User: An exposed strand edge offers backbone hydrogen bonds, but here it mixes oily side chains with acidic ones and lies beside a rather polar helix. How can an 88-residue minibinder satisfy all of that? The target is a YlxP-like protein from the Terrabacteria group.

Target sequence: MIVAVLRVELRLAGARSLKDKRRVVQSLLDRARREFRVAAAEVDRQDSWRRATLGFACVSAAADHASQILSRVTGLIERETRVELIDYAIEIL

Starting binder: QNLPRRIRIYGFSEYFELMVEKVASSEELRKMSPEELSKEFLKFALKKGKEIAKEQKLSPGLTEIYLKDAKRAGRIKAKILKRLLKEQ

Folding the sequences together gives this model.
């Protein structure tokens, strides 16, 4: 049994309020869950409108499969123009 | 079966700090255009990614994913480095 996790750090330079940031973040979390069937949450910086830390997790029989899923989640986030992906890490537990 | 450690496929924060230090200590690198410097950072990231994949004995499938993500992380960090250099 393989468990993999992804942590991303985002900058939201265009956000003008916490409400604006939370709307963008919720959209990303929802899309990741629907498209990739991953667990997803905002895990830090909830009180900042300029930054967000998101976490994702999946289970698989194979490490390359789990890593590929999370790499594709990262790609979805990278393509979101309302955020800047400034760092990420994928780990196999 | 016990794995001795977590396998970290990505996180180039350490490479970013090393690259900033290299730019600060090298007159040649400081004179590069932002595009040239971004290419050097991508080369560094890919080279380090290959070294890590070998050290961690990643399977061929996992190595392919890891190297693809090394290129992505290099691109992301190069963009940030270009922004920081422009702010100086």
């Amino acid at each position: 049994m393989i468990v993999a996790v992804l942590r991303v750090e985002l900058r939201l330079a265009g956000a003008r309020s916490l409400k604006d940031k939370r709307r963008v973040v919720q959209s990303l979390l929802d899309r990741a869950r629907r498209e990739f069937r991953v667990a997803a949450a905002e895990v830090d910086r909830q009180d900042s409108w300029r930054r967000a830390t998101l976490g994702f997790a999946c289970v698989s029989a194979a490490a390359d499969h789990a890593s590929q899923i999370l790499s594709r989640v990262t790609g979805l986030i990278e393509r979101e123009t309302r955020v800047e992906l400034i760092d990420y890490a994928i780990e196999i537990l | 079966q016990n794995l001795p450690r977590r396998i970290r496929i990505y996180g180039f924060s350490e490479y970013f700090e090393l690259m900033v230090e290299k730019v600060a200590s090298s007159e040649e690198l400081r004179k590069m255009s932002p595009e040239e410097l971004s290419k050097e950072f991508l080369k560094f990231a890919l080279k380090k990614g290959k070294e890590i994949a070998k050290e961690q004995k990643l399977s061929p499938g996992l190595t392919e994913i890891y190297l693809k993500d090394a290129k992505r992380a290099g691109r992301i960090k190069a963009k940030i480095l270009k922004r920081l250099l422009k702010e100086q």

Advisor: All structures and shifts in binding discussed here are computed, not measured. At the start, binder I7 and I9 pair with the target's strand at I92 and I90, while the binder's fourth helix lies across that strand and the neighbouring helix. Each step is compared with the parent, the best design so far.

User: In that fourth helix, G61 grazes target D64, I76 rests on target L85, I86 and Y88, and K77 bonds to the target's I86 backbone and D87. Tell me whether G61K, I76L and K77T together improve affinity.

Advisor: No, predicted affinity drops, and the parent stays. No reliable bound structure emerges, so contacts cannot show which change is responsible.

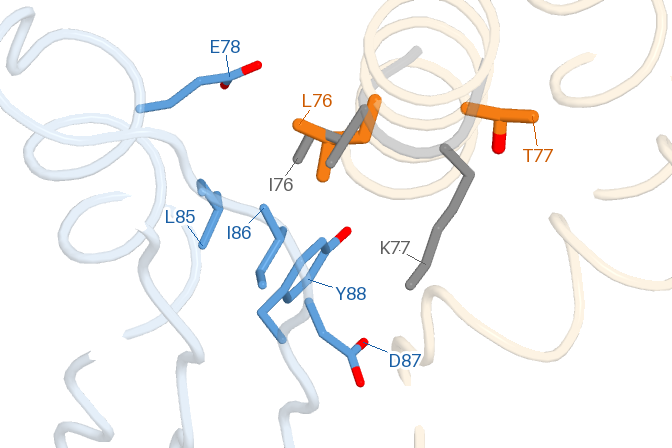
I76L and K77T near target L85, I86, D87 and Y88, with old side chains gray, new ones orange and target residues blue. Dashes in these pictures mark polar contacts in a single prediction; only those that persist from model to model count as bonds in the text.

User: Binder L62, in the same helix, leans on target A63 and D64. Does L62A give stronger binding than the parent?

Advisor: No, modelled binding weakens. The binder's placement becomes uncertain; alanine may be too small to cover this patch.

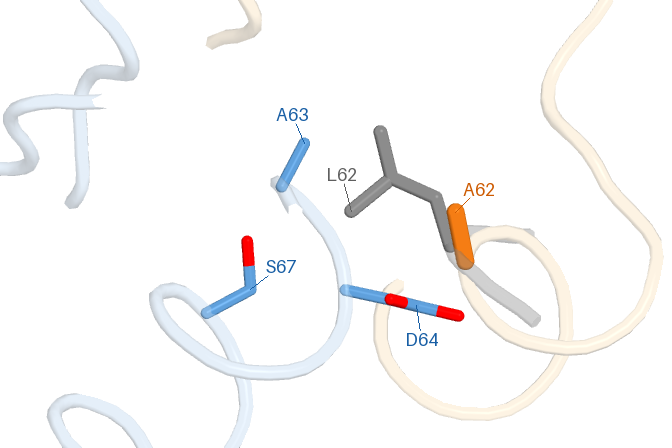
L62A beside target A63, D64 and S67.

User: Binder D69, midway along that helix, hydrogen-bonds to target S71 and Y88. Rate D69Y.

Advisor: Harmful, the prediction says. There is no dependable pose to inspect, but a bulky ring may fit poorly between the target's helix and strand.

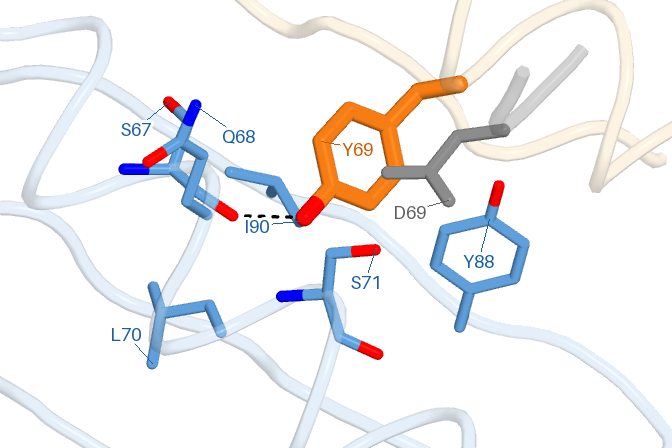
D69Y among target S67, S71, Y88 and I90.

User: Y10 in the binder's strand touches target Y88, and S13 in its first helix bonds to target D87. Are Y10P and S13A, with D69H at the contact just discussed, likely to strengthen binding?

Advisor: No, they are expected to weaken it, and the pose is unresolved. Proline can disrupt a strand and alanine lacks serine's hydroxyl, but the effects cannot be separated.

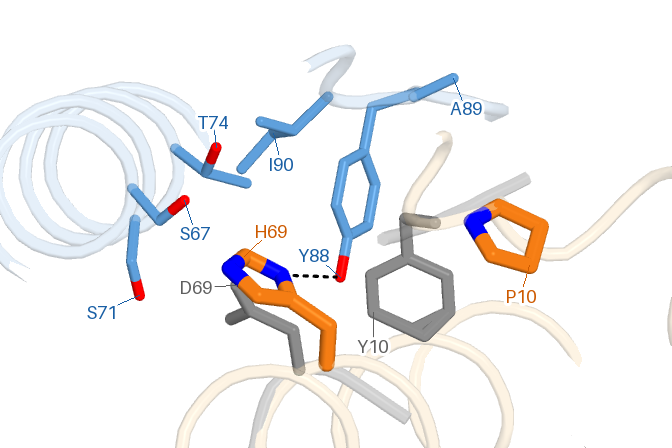
D69H and Y10P near target S71, Y88, A89 and I90.

User: The binder's loop residue R6 forms a salt bridge with target E91, and its helical R75 another with target E78. Tell me whether R6E, D69E and R75L improve affinity.

Advisor: No, predicted affinity is about steady, so the parent stays. Both bridges vanish, while binder E69 bonds to target S71 and Y88 and reaches I90. Gains and losses may cancel.

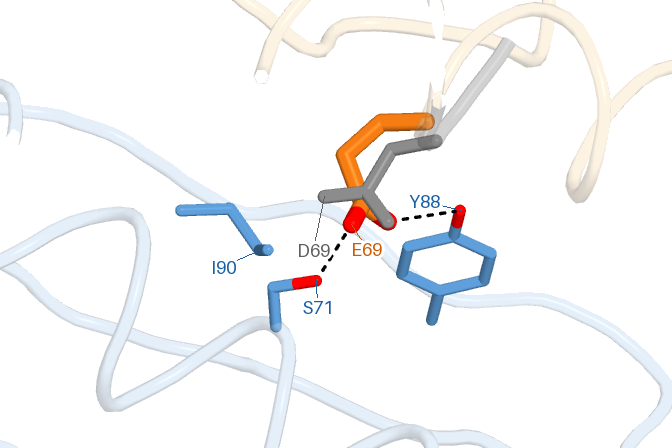
D69E with target S71, Y88 and I90.

User: Back at the aspartate facing target S71 and Y88, does D69N bind more strongly than the parent?

Advisor: No, computed binding roughly matches it, and the change is not kept. Asparagine bonds to both residues, and binder Y10 gains backbone pairing with target I90, without evident benefit. The negative charge at binder position 69 seems dispensable.

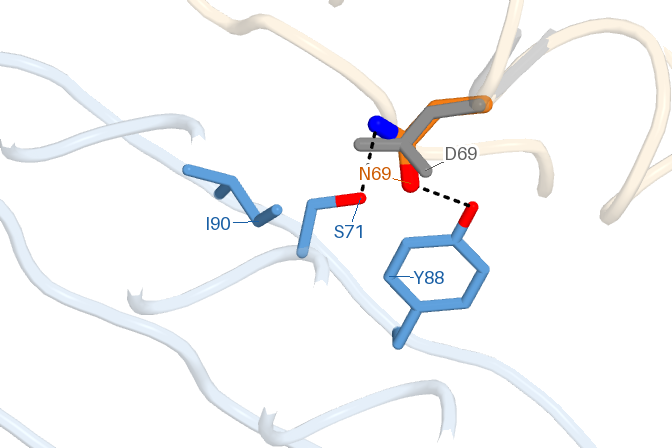
D69N with target S71, Y88 and I90.

User: Rate D69E alone, at that same contact.

Advisor: Beneficial, by prediction, and it becomes the parent. Glutamate bonds to target S71 and Y88 and packs against both and I90, while binder K68 gains a bond to target S71. The extra methylene probably supplies reach without a ring's bulk. This suggests that R6E, R75L or both offset the benefit earlier.

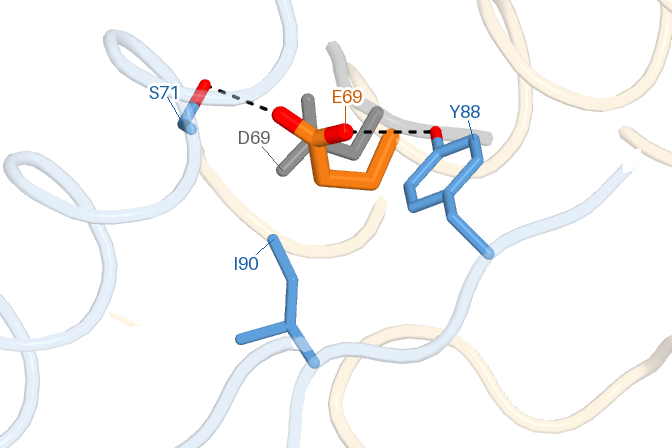
D69E beside target S71, Y88 and I90.

User: Binder S26, in the second helix, and E64, in the fourth, have no lasting target contact, and K77 now only brushes target I86 and D87. Are S26V, E64K and K77G likely to strengthen binding?

Advisor: Yes, the predicted gain is large, and all three join E69 in the new parent. None of them steadily touches the target. Elsewhere, binder G11 gains backbone pairing with target Y88, binder S13 a backbone bond with target D87, and binder I7 packing against target I92, though binder R8 stops leaning on target E91. Removing the lysine at 77 might let the strands settle together, but no change can be credited alone.

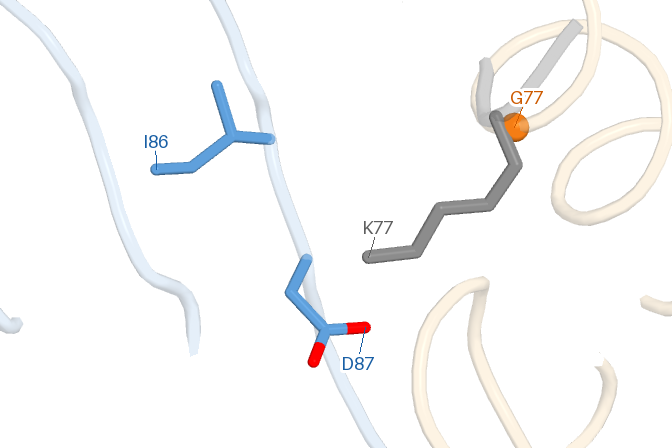
K77G near target I86 and D87.

User: Binder R6 pairs with target E91, E69 contacts target S71, Y88 and I90, and I76 covers target L85, I86 and Y88. Tell me whether R6K, E69H and I76V improve affinity.

Advisor: No, predicted affinity drops sharply. Lysine keeps the salt bridge and histidine the hydrogen bonds, but valine misses target Y88, and binder L62 leaves target I92. Poorer packing may contribute, though the surviving contacts make so large a loss hard to explain.

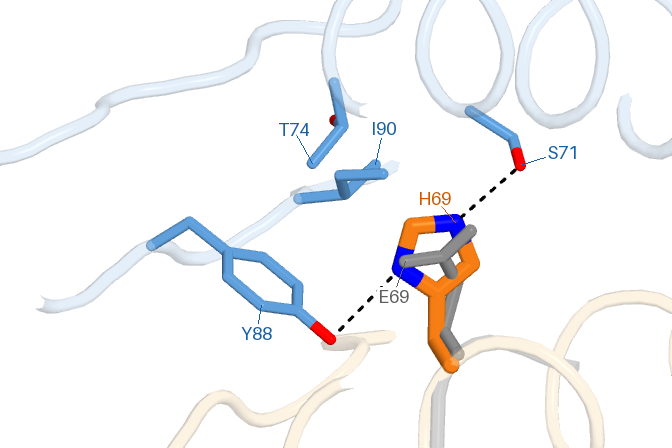
E69H among target S71, T74, Y88 and I90.

User: G11, in the loop after the binder's strand, pairs backbone to backbone with target Y88. Does G11M bring stronger binding?

Advisor: No, modelled binding weakens greatly. Methionine touches target A89, but the backbone bond goes, as does the packing of binder I7 and I76 against target I92 and I86, respectively. New contacts from binder R8 and Y10 do not compensate. Glycine probably allows a backbone shape that methionine resists.

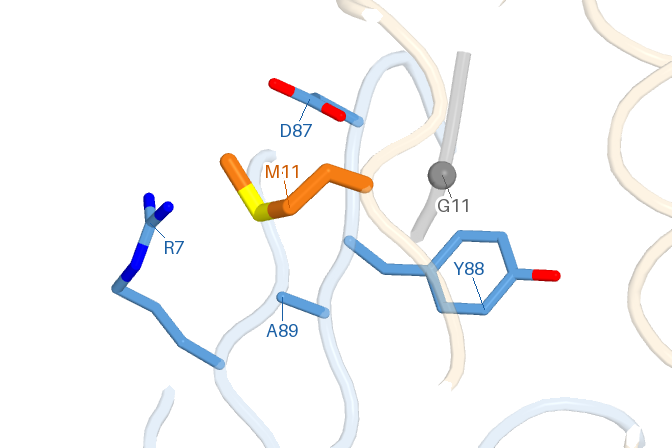
G11M near target R7, D87, Y88 and A89.

User: Q1, at the binder's tip, makes no persistent target contact. Rate Q1N.

Advisor: Neutral, as modelled, so the parent stays. Asparagine does not engage the target either, which probably explains it.

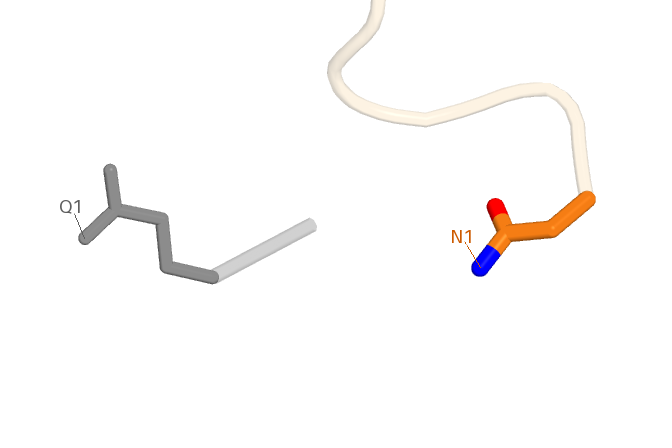
Q1N, with the old binder overlaid on the new pose and no target residue near enough to draw.

User: Return to the binder residues facing target E91, S71 and the L85, I86 and Y88 patch. Are R6K, E69H and I76S likely to strengthen binding?

Advisor: No, they are predicted to weaken it severely. Lysine trades the bridge to target E91 for contact with L93, histidine misses target I90, and serine abandons the patch. Binder L62, R72 and R75 also lose contacts along the target's helix. A small polar residue plausibly suits that oily patch poorly, but both losing combinations share R6K and E69H, so position 76 cannot take sole blame.

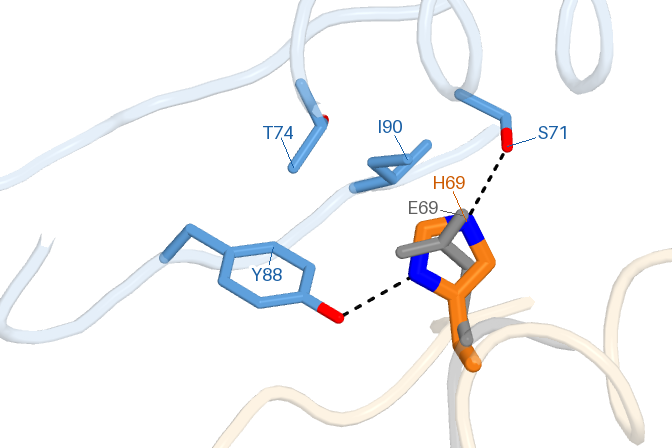
E69H beside target S71, T74, Y88 and I90.

User: K47, in the binder's third helix, has no stable partner on the target. Tell me whether K47E improves affinity.

Advisor: No, computed affinity holds about level, and the parent stays. Binder L62 slips off target A63, but the glutamate makes no lasting contact, so charge here probably matters little.

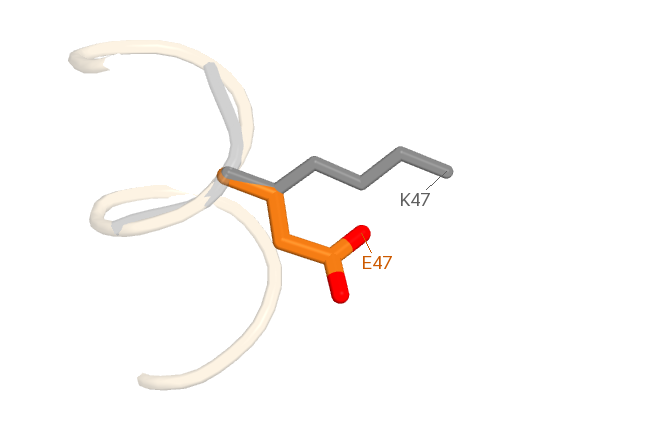
K47E, with no target residue close enough to show.

User: I65, in the binder's fourth helix, sits against target S67 and Q68. Does I65V bind more strongly than the parent?

Advisor: No, predicted binding is much the same, and isoleucine is retained. Valine reaches both residues, although binder L62 loses target A63. A smaller branched side chain apparently suffices.

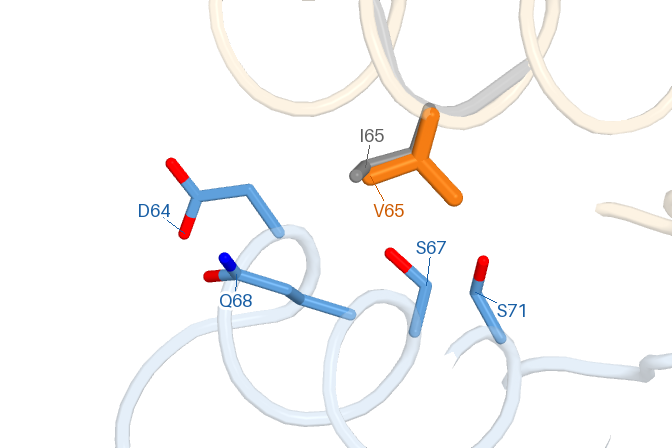
I65V near target D64, S67, Q68 and S71.

User: Further along from I65, binder R72 bonds to the target's S71 backbone, lies against its T74 and Y88, and pairs with its E78. Binder I80 touches target I86. Rate I65H, R72Q and I80Y together.

Advisor: Very harmful, according to the prediction, with no trustworthy pose. Glutamine lacks arginine's charge and reach, and the new rings may crowd the interface, but these are only inferences.

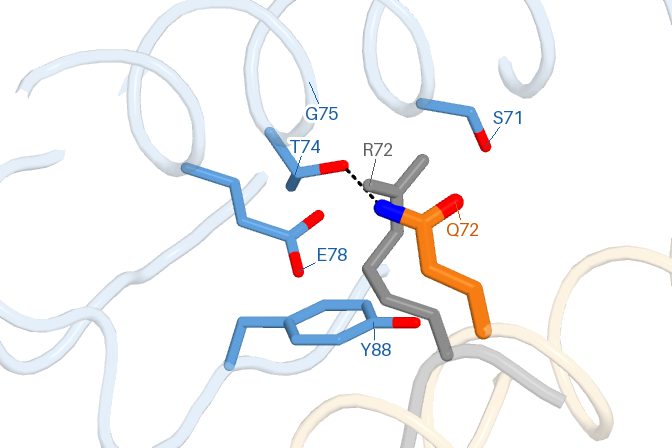
R72Q among target S71, T74, E78 and Y88.

User: Binder K68 skims target S71, between I65 and R72 with their contacts on the target's helix. Are I65V, K68R and R72N likely to strengthen binding?

Advisor: No, much weaker binding is expected, and the binder's placement is unreliable. Since I65V alone is tolerated, suspicion falls on losing the arginine that reaches target E78, though K68R or the combination could also matter.

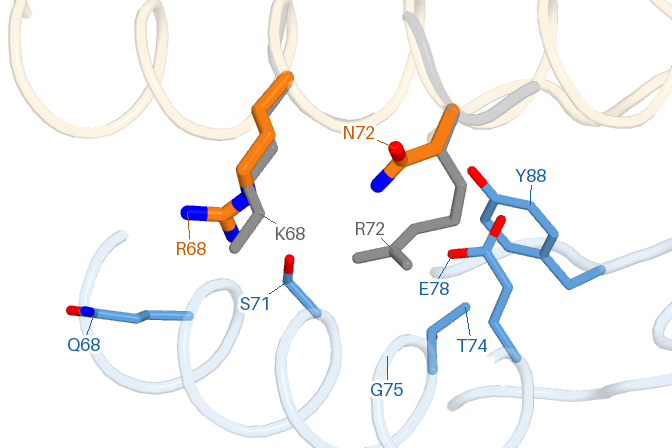
R72N and K68R, overlaid on the earlier design's pose, near target Q68, S71, T74, E78 and Y88.

User: Which design comes out best, and what does this target want?

Advisor: The best carries S26V, E64K, D69E and K77G. It is predicted to bind far better than the start, with a confidently modelled interface.

Final binder: QNLPRRIRIYGFSEYFELMVEKVASVEELRKMSPEELSKEFLKFALKKGKEIAKEQKLSPGLTKIYLKEAKRAGRIGAKILKRLLKEQ

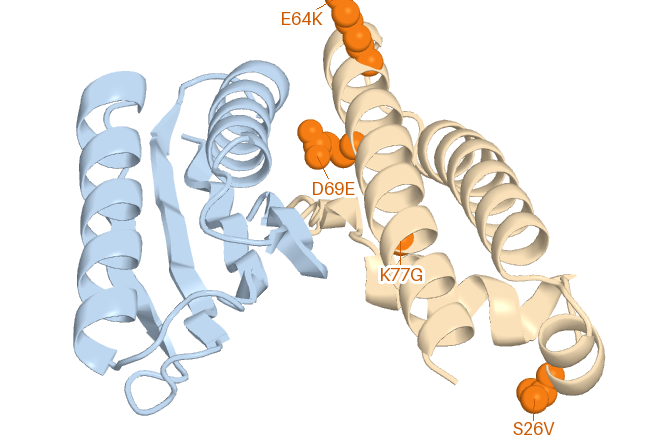
The whole final complex, with the target pale blue, the binder pale orange and side chains that differ from the start as orange spheres.

The predictions favor backbone pairing from binder I7, I9 and G11 to target I92, I90 and Y88, with glycine kept at 11 and binder S13 bonding to target D87. At binder position 69 they favor glutamate, a flexible polar side chain that spans target S71, Y88 and I90. They also favor V26, K64 and G77 as a set.

The favored binder places aliphatic L62 and I65 on the target's helix and I76 and I80 on its strand. Its arginines meet the target's acids: R6 and R8 at E91, R72 and R75 at E78, and R83 at E84. Of these packing and charged residues, only L62 and I65 are probed alone, and position 65 accepts valine.

The predictions argue against alanine at binder position 62, methionine at 11 and tyrosine at 69. Less directly, because the evidence comes from combined changes, they discourage histidine at 69, proline in the strand, and shortening R72 or I76.